Antibody Fv variants against an Enterococcus HTH LytTR-type domain-containing protein

The target was an HTH LytTR-type domain-containing protein from Enterococcus.

Target sequence: MRIKLFQEDALEEDRTEIYYREMTEQIEKVRQLLEDSVPQLFGLEDGEQVLLSLEEIFYIDTVDKKTFAYLRKQVYQIQGSLTFLESALSKHGFCRISKANIVNIQQIERVKSEANMRLKVVLNNQEELVISRYYRKIFQNYLKKVRGILHD

Starting Fv, numbered sequentially along each chain: VH: QVQLVQSGAEVKKPGASVKVSCKASGYNASIGEINWMRQAPGQGLEWMGWINKTRGYTTYADKFQGRVTFTLDTSISTAYMELSRLRSDDTAVYYCARPKEQSRLGLGLLAIWGQGTLVTVSS VL: DVVMTQSPLSLPVTLGQPASISCRSSQSLLYLNGRNYLHWYLQKPGQSPQLLIYLASNRYSGVPDRFSGSGSGTDFTLKISRVEAEDVGVYYCMQDYALRDTFGQGTKLEIK

Predicted complex (target, then binder):
Amino acid sequence: MRIKLFQEDALEEDRTEIYYREMTEQIEKVRQLLEDSVPQLFGLEDGEQVLLSLEEIFYIDTVDKKTFAYLRKQVYQIQGSLTFLESALSKHGFCRISKANIVNIQQIERVKSEANMRLKVVLNNQEELVISRYYRKIFQNYLKKVRGILHD
Amino acid sequence: QVQLVQSGAEVKKPGASVKVSCKASGYNASIGEINWMRQAPGQGLEWMGWINKTRGYTTYADKFQGRVTFTLDTSISTAYMELSRLRSDDTAVYYCARPKEQSRLGLGLLAIWGQGTLVTVSS
Amino acid sequence: DVVMTQSPLSLPVTLGQPASISCRSSQSLLYLNGRNYLHWYLQKPGQSPQLLIYLASNRYSGVPDRFSGSGSGTDFTLKISRVEAEDVGVYYCMQDYALRDTFGQGTKLEIK
Repeated sequence: MRIKLFQEDALEEDRTEIYYREMTEQIEKVRQLLEDSVPQLFGLEDGEQVLLSLEEIFYIDTVDKKTFAYLRKQVYQIQGSLTFLESALSKHGFCRISKANIVNIQQIERVKSEANMRLKVVLNNQEELVISRYYRKIFQNYLKKVRGILHD
Repeated sequence: QVQLVQSGAEVKKPGASVKVSCKASGYNASIGEINWMRQAPGQGLEWMGWINKTRGYTTYADKFQGRVTFTLDTSISTAYMELSRLRSDDTAVYYCARPKEQSRLGLGLLAIWGQGTLVTVSS
Repeated sequence: DVVMTQSPLSLPVTLGQPASISCRSSQSLLYLNGRNYLHWYLQKPGQSPQLLIYLASNRYSGVPDRFSGSGSGTDFTLKISRVEAEDVGVYYCMQDYALRDTFGQGTKLEIK
């Protein structure tokens, strides 16, 4: 892919034009990056805001109307309801798996069946989360859209 | 610059409990996360678990699950480890450790260690 | 839990000679971000442990450049290019890839 950058001070706004012979996966990823601004998610630490990397988040939960993001060795309070975050982060690999939890699917090592029609998610750090009965189909459909196929 | 100062040595009988304190002092002395390790005489290091100030979120090593409790008192920059139903094989030096700086990338490096607290369990 | 296996457990070395310590994990420590969550610590006689190497190959602040770490996945190596008297102690590898951290058994380095 050949890239040329032009500085034009008279522009009212920045613009990008992509010329291609055939749509490739590489061009589609560049287009999606330019169209989908990555949400900035801030954690709270001692009254300061810390910009969080979405790829380092394992899961998000809500406890007592407060929302938390869980990294490998860090836990941050974050802003937003699970309903808002579910929508805002859905294009970035985050899926609601219960009333109280959103998981980053890129952190999932495996999924296994549990009693009472529930699923258990095992994360890359070996932490386990439960997908409630109500969210089972939602989760399985989400995985089919994003990763193609995930089978128990 | 940041230092972790632990409580003094203790002698306990089997079946008792012990509570070890770990106080942060100096520049950047706030307590965000604390790891606990122990070392039996002549033995290697053993990780006991970890606590984070956010929600008091804890992870315990399987071996200690049900016998150990970690707490934080952020108002005095002090962490506590309580080990119950002591046995003679709990005789060890107990360490607390933390990162030098808070890392947003999940790097909880154990750069700052307390001096250790000897707990002796004998009849 | 992830099992960390060190070799050798005892390492007598002549002053000024190189030393090498192996650490093997029961599962890969290589995460999606390209990092290996494997660290090396030194416990000198009568002291608390100190961090030497983090993320397999990075020297911690103040660590002499005669110490180096290498490896990826399940096999890792700590090297000392020229052993000095102050290097005596027990060396531990440690993983924090998994939710529960684990240490290797330790390698005691002694001057012979």

Every structure and outcome described here came from prediction, and nothing was measured.

The first variant carried VH L105T in CDR-H3, where the leucine had no consistent contact with the target. The mutation was predicted to be helpful and entered the parent sequence. The threonine only grazed target Tyr76, while VL Leu32 gained contact with target Gln106. A smaller, more polar residue may have suited this loop position, though the contacts did little to explain the gain.

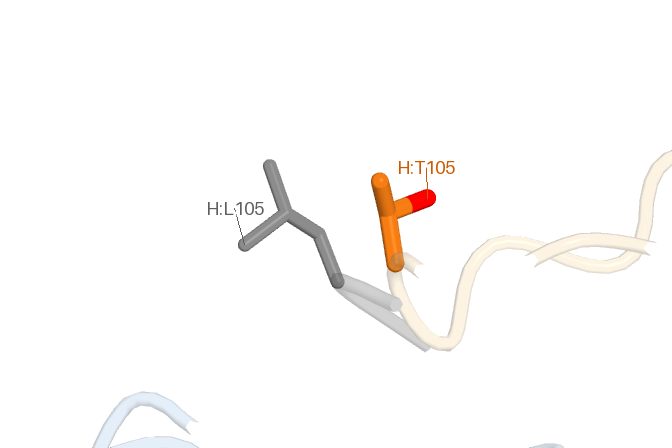
VH L105T, with the old side chain in gray and the new one in orange; target residues, blue in the close-ups, are too distant to appear here. In every panel, a dashed line is a polar contact in that particular model; the text goes by what most predictions agree on, which may be fewer bonds.

VH G106L replaced the neighboring glycine, which lightly touched target Lys73 and Gln74. It was predicted to be harmful, so the glycine stayed. The leucine found no lasting partner. VH Arg55 gained a salt bridge to target Asp61 and VH Leu107 met target Gln74, but VL Asn33 lost its hydrogen bond to target Glu56. The loop may have depended on glycine's small size or backbone freedom.

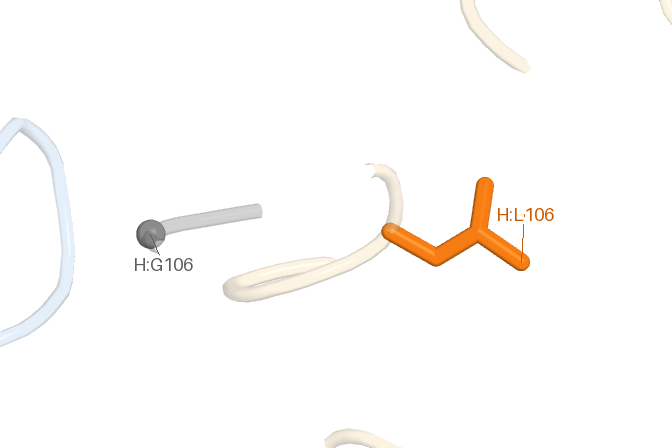
VH G106L, with the old binder overlaid on the new pose and no target residue near enough to draw.

VH Y57K + VL Y97L changed a tyrosine in each chain. In CDR-H2, VH Tyr57 lay against target Tyr70 and Val75 and hydrogen-bonded to target Glu127. In CDR-L3, VL Tyr97 touched target Asn124 and made a backbone hydrogen bond to target Arg72. The pair was predicted to be severely damaging and was dropped. The Fv could not be placed reliably, leaving no new contacts to interpret. Lost aromatic packing was a plausible cause, but neither mutation could be blamed individually.

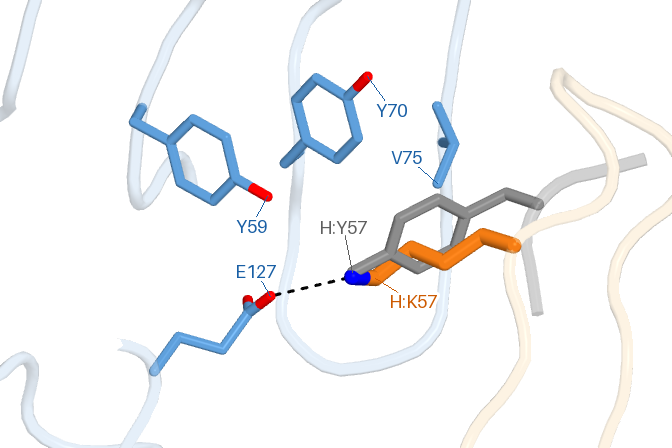
VH Y57K beside target Tyr59, Tyr70, Val75 and Glu127.

The next variant was VH T54Y + VL A98T. VH Thr54, in CDR-H2, nestled among target Phe68, Val75 and Tyr76 and hydrogen-bonded to the backbone of that valine. VL Ala98, in CDR-L3, brushed target Arg72 and Asn125. Together the mutations were predicted to be very harmful, and the parent sequence stood. No dependable binding geometry emerged. A tyrosine may have been too large for the threonine's niche, although the VL mutation could also have contributed.

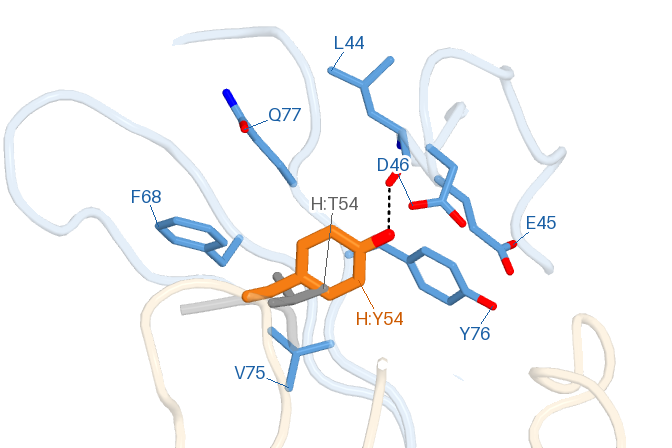
VH T54Y with nearby target residues, including Asp46, Phe68, Val75 and Tyr76.

In VH Q102K + VL L99I, the original CDR-H3 glutamine just reached target Glu45 and Asp46, while the CDR-L3 leucine rested on target Glu127 and shared a backbone-to-backbone hydrogen bond with target Asn125. This combination was predicted to be advantageous, and both mutations were carried forward. VH Lys102 lay against target Glu45, Gln74 and Tyr76, and VL Ile99 kept the leucine's contacts. A lysine near acidic residues could have helped, as could a branched isoleucine steadying its loop, but this variant did not separate the two.

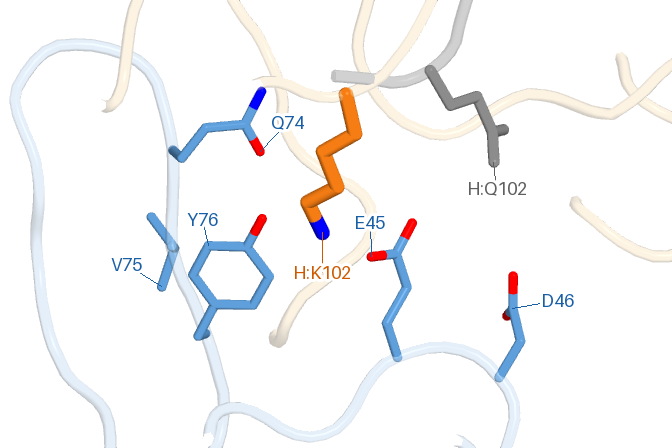
VH Q102K with target Glu45, Asp46, Gln74, Val75 and Tyr76.

VH E33D shortened a CDR-H1 glutamate that hydrogen-bonded to target Gln74. Predicted to be harmless but no improvement, it was not retained. The aspartate lost that bond and only skimmed target Lys73 and Gln74. Elsewhere, VH Arg55 settled against target Tyr70 and VH Lys102 bonded to the backbone of target Val75, while VH Tyr57 lost contact with that valine. These gains and losses may have cancelled.

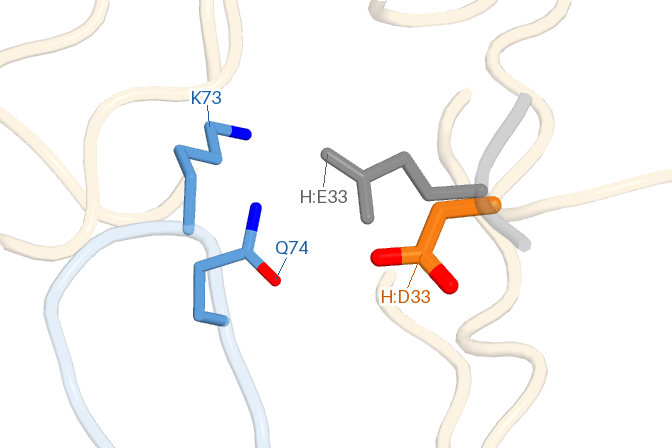
VH E33D next to target Lys73 and Gln74.

VL Y31D altered a CDR-L1 tyrosine that leaned on target Phe58, Arg72 and Gln107 and hydrogen-bonded to the glutamine. The mutation was predicted to be helpful and joined the parent sequence. The aspartate sat near target Glu56, a pairing of like charges that did not explain the result. However, VL Arg35 gained a salt bridge to that glutamate, VL Asp96 met target Lys73, and VH Lys102 bonded to the backbone of target Val75. The benefit may have been indirect, with removal of the ring letting other residues settle.

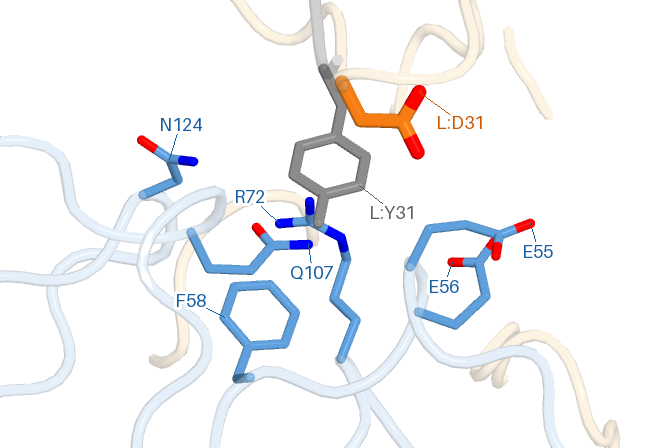
VL Y31D among target residues including Glu56, Phe58, Arg72 and Gln107.

VH E33D + VH N52A again shortened the glutamate bonded to target Gln74, and also trimmed a CDR-H2 asparagine that touched target Val75. The variant was predicted to be advantageous and became the parent sequence. VH Ala52 kept the valine contact, while VH Asp33 made only glancing contact with target Lys73 and Gln74. VH Thr105 reached target Glu56, and VH Arg104 left target Val50. Because VH E33D alone had been neutral, a small nonpolar residue beside target Val75 seemed the likelier source of the gain, though VH N52A was never tried alone.

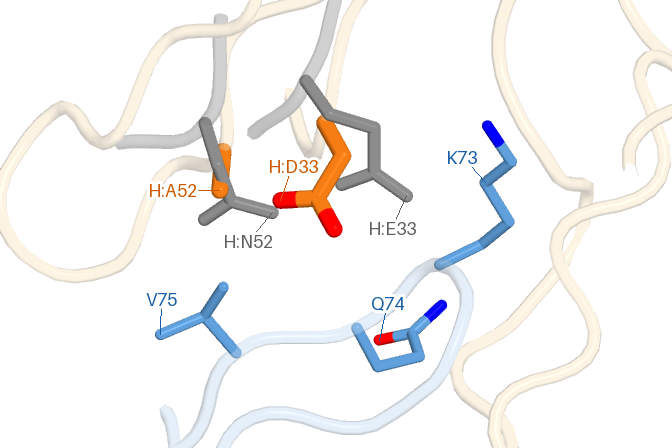
VH E33D + VH N52A with target Lys73, Gln74 and Val75.

VH R55S + VH R104E replaced two arginines. The first, in CDR-H2, lay across target Val63 and Phe68 and hydrogen-bonded to target Tyr70; the second, in CDR-H3, touched target Leu51. The pair was predicted to be damaging, and both arginines stayed. The serine kept only the contact with target Phe68, and the glutamate had no regular partner. VH Thr54 gained target Gln77, but VH Tyr57, Ser103 and Thr105 lost contacts with target Val75, Tyr76 and Glu56, respectively. Shorter reach or a more negative charge near an acidic surface could have been responsible, with each mutation's share unresolved.

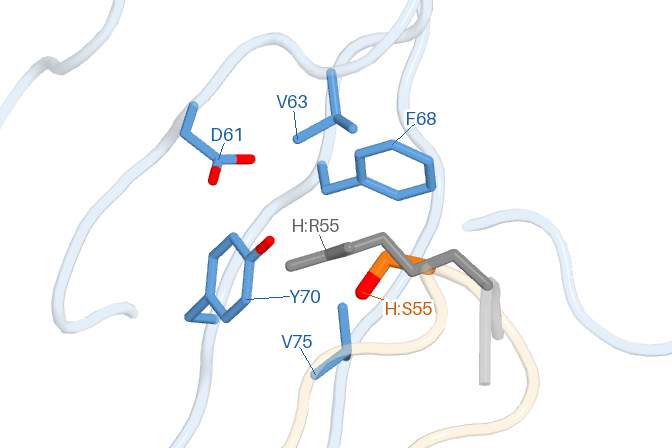
VH R55S with target Asp61, Val63, Phe68, Tyr70 and Val75.

VH S30K + VH G108Q changed a CDR-H1 serine with no persistent target contact and a CDR-H3 glycine at the fringe of target Lys73 and Gln74. The combination was predicted to be tolerated, without a gain, and was set aside. VH Lys30 remained unengaged, while VH Gln108 lay against target Lys73 and hydrogen-bonded to its backbone. This may have been offset by lost contacts between VH Thr105 and target Glu56 and between VL Asp96 and target Lys73.

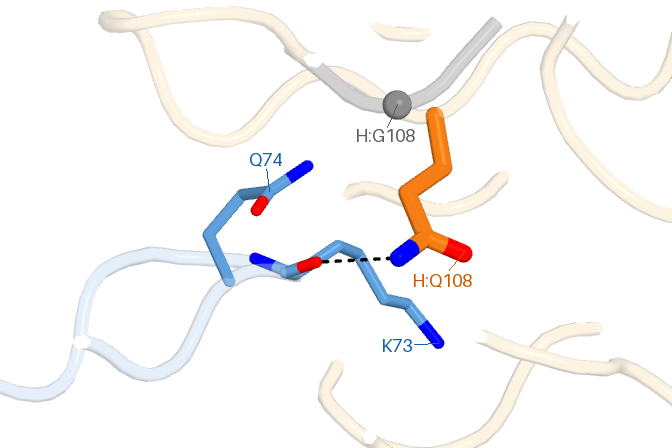
VH G108Q, from the paired variant, beside target Lys73 and Gln74.

VH G108Q was then made alone, at the same glycine bordering target Lys73 and Gln74. It too was predicted to be harmless, leaving the parent sequence unchanged. The glutamine made the same contacts and VH Arg104 regained target Val50, but VL Asp96 again parted from target Lys73. The mutation appeared to trade one contact with that lysine for another.

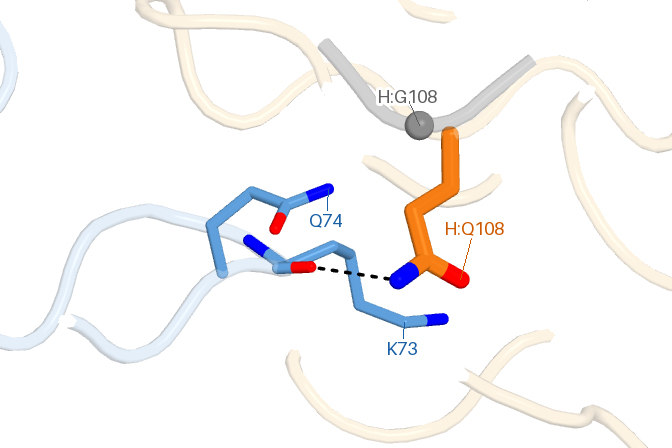
VH G108Q alone, with target Lys73 and Gln74.

VL D101S removed a CDR-L3 carboxylate that formed a salt bridge with target Lys73. The change was predicted to be tolerated but offered no advantage, so the aspartate remained. The serine hydrogen-bonded to the same lysine, suggesting that a neutral polar partner was sufficient here.

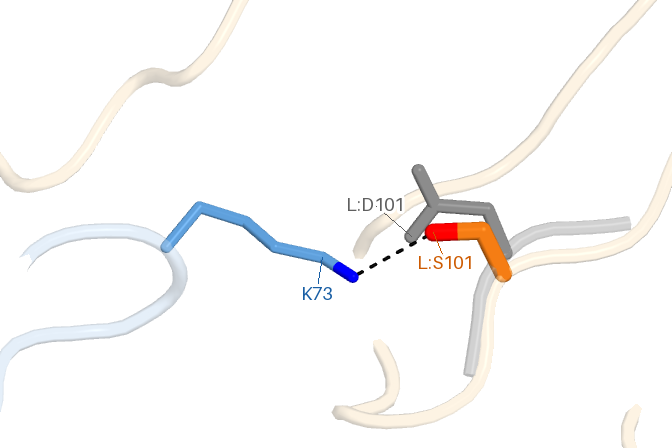
VL D101S next to target Lys73.

VH L107F enlarged a CDR-H3 leucine in marginal contact with target Gln74. It was predicted to be neutral and was not adopted. The ring only brushed target Lys73 and Gln74, while VH Ser103 lost its backbone hydrogen bond to target Tyr76 and VH Thr105 left target Glu56. The extra bulk apparently found no pocket to fill.

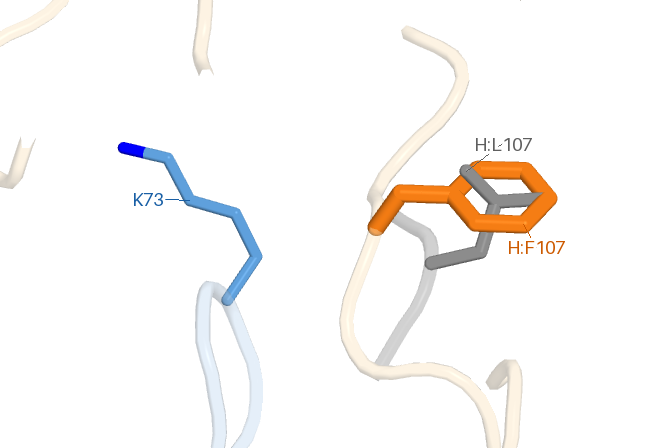
VH L107F near target Lys73.

VH G108P put a rigid residue in place of the glycine that skirted target Lys73 and Gln74. This was predicted to be harmless, with no benefit to carry forward. The proline fitted against both residues, VH Lys102 gained a salt bridge to target Asp46, and VL Asp31 was no longer close to target Glu56. Perhaps balancing this, VH Thr105 lost that glutamate and VH Gly106 lost its backbone hydrogen bond to target Lys73.

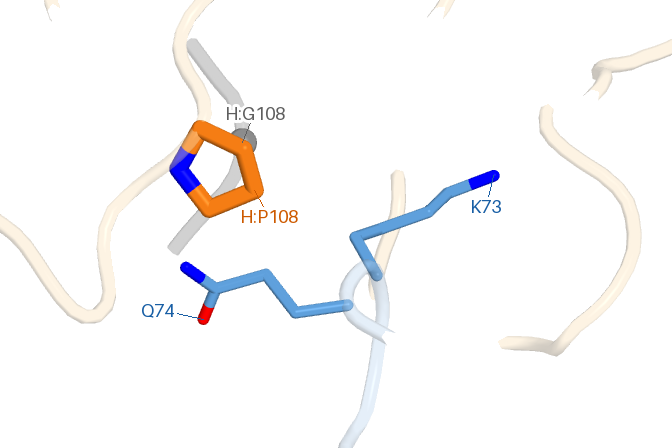
VH G108P with target Lys73 and Gln74.

VH K102Q restored the starting glutamine where the lysine lay against target Glu45 and Tyr76. The reversion was predicted to be tolerated, with little difference either way, and the lysine stayed. The glutamine kept those contacts and also touched and hydrogen-bonded to target Gln74, while VH Arg104 regained target Val50. Positive charge therefore seemed unnecessary here. The earlier paired gain may have owed something to VL L99I, although the surrounding sequence had since changed.

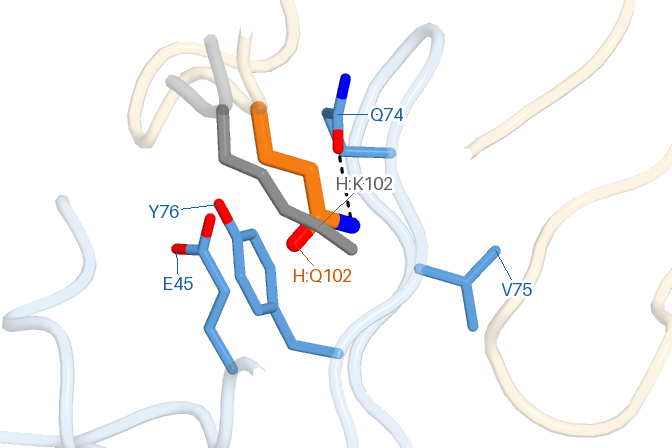
VH K102Q with target Glu45, Gln74, Val75 and Tyr76.

The best design combined VH E33D + N52A + Q102K + L105T with VL Y31D + L99I. It was predicted to be a large improvement on the start, with a confidently modelled interface.

Final Fv: VH: QVQLVQSGAEVKKPGASVKVSCKASGYNASIGDINWMRQAPGQGLEWMGWIAKTRGYTTYADKFQGRVTFTLDTSISTAYMELSRLRSDDTAVYYCARPKEKSRTGLGLLAIWGQGTLVTVSS VL: DVVMTQSPLSLPVTLGQPASISCRSSQSLLDLNGRNYLHWYLQKPGQSPQLLIYLASNRYSGVPDRFSGSGSGTDFTLKISRVEAEDVGVYYCMQDYAIRDTFGQGTKLEIK

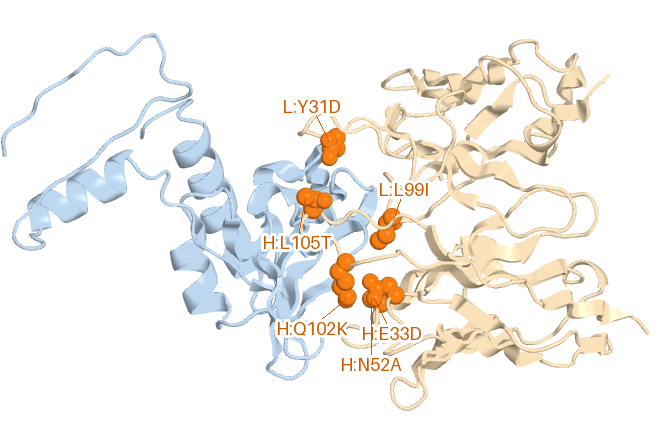
The final complex, with the target in pale blue, the Fv in pale orange and side chains that differ from the start as orange spheres.

Overall, the predictions favored a binder that surrounded the target segment from Arg72 to Tyr76 and covered neighboring Phe68 and Tyr70 with CDR-H2. In that loop they favored small side chains at VH Ala52 and Thr54, a long one at VH Arg55 and an aromatic hydrogen-bond donor at VH Tyr57, although each preference rested on paired mutations. VH Lys53 supplied a positive partner for target Asp46. Target Lys73 was held by VH Trp50, the backbone of VH Gly106, VL Asp96 and an acidic or neutral polar residue at VL position 101. VL Tyr37 and Tyr97 flanked target Arg72, and nonpolar VL Ile99 engaged target Asn125 and Glu127.

The predictions also preferred threonine to leucine at VH position 105 and aspartate to tyrosine at VL position 31, with VL Asn33 and Arg35 serving target Glu56. VH positions 30, 33, 102, 107 and 108 accepted the alternatives tried, and extra local contacts there did not reliably improve predicted binding. The changes they disfavored were a bulky leucine at VH position 106, joint loss of VH Tyr57 and VL Tyr97, joint enlargement of VH Thr54 and VL Ala98, and replacement of both VH Arg55 and Arg104 with shorter residues lacking positive charge.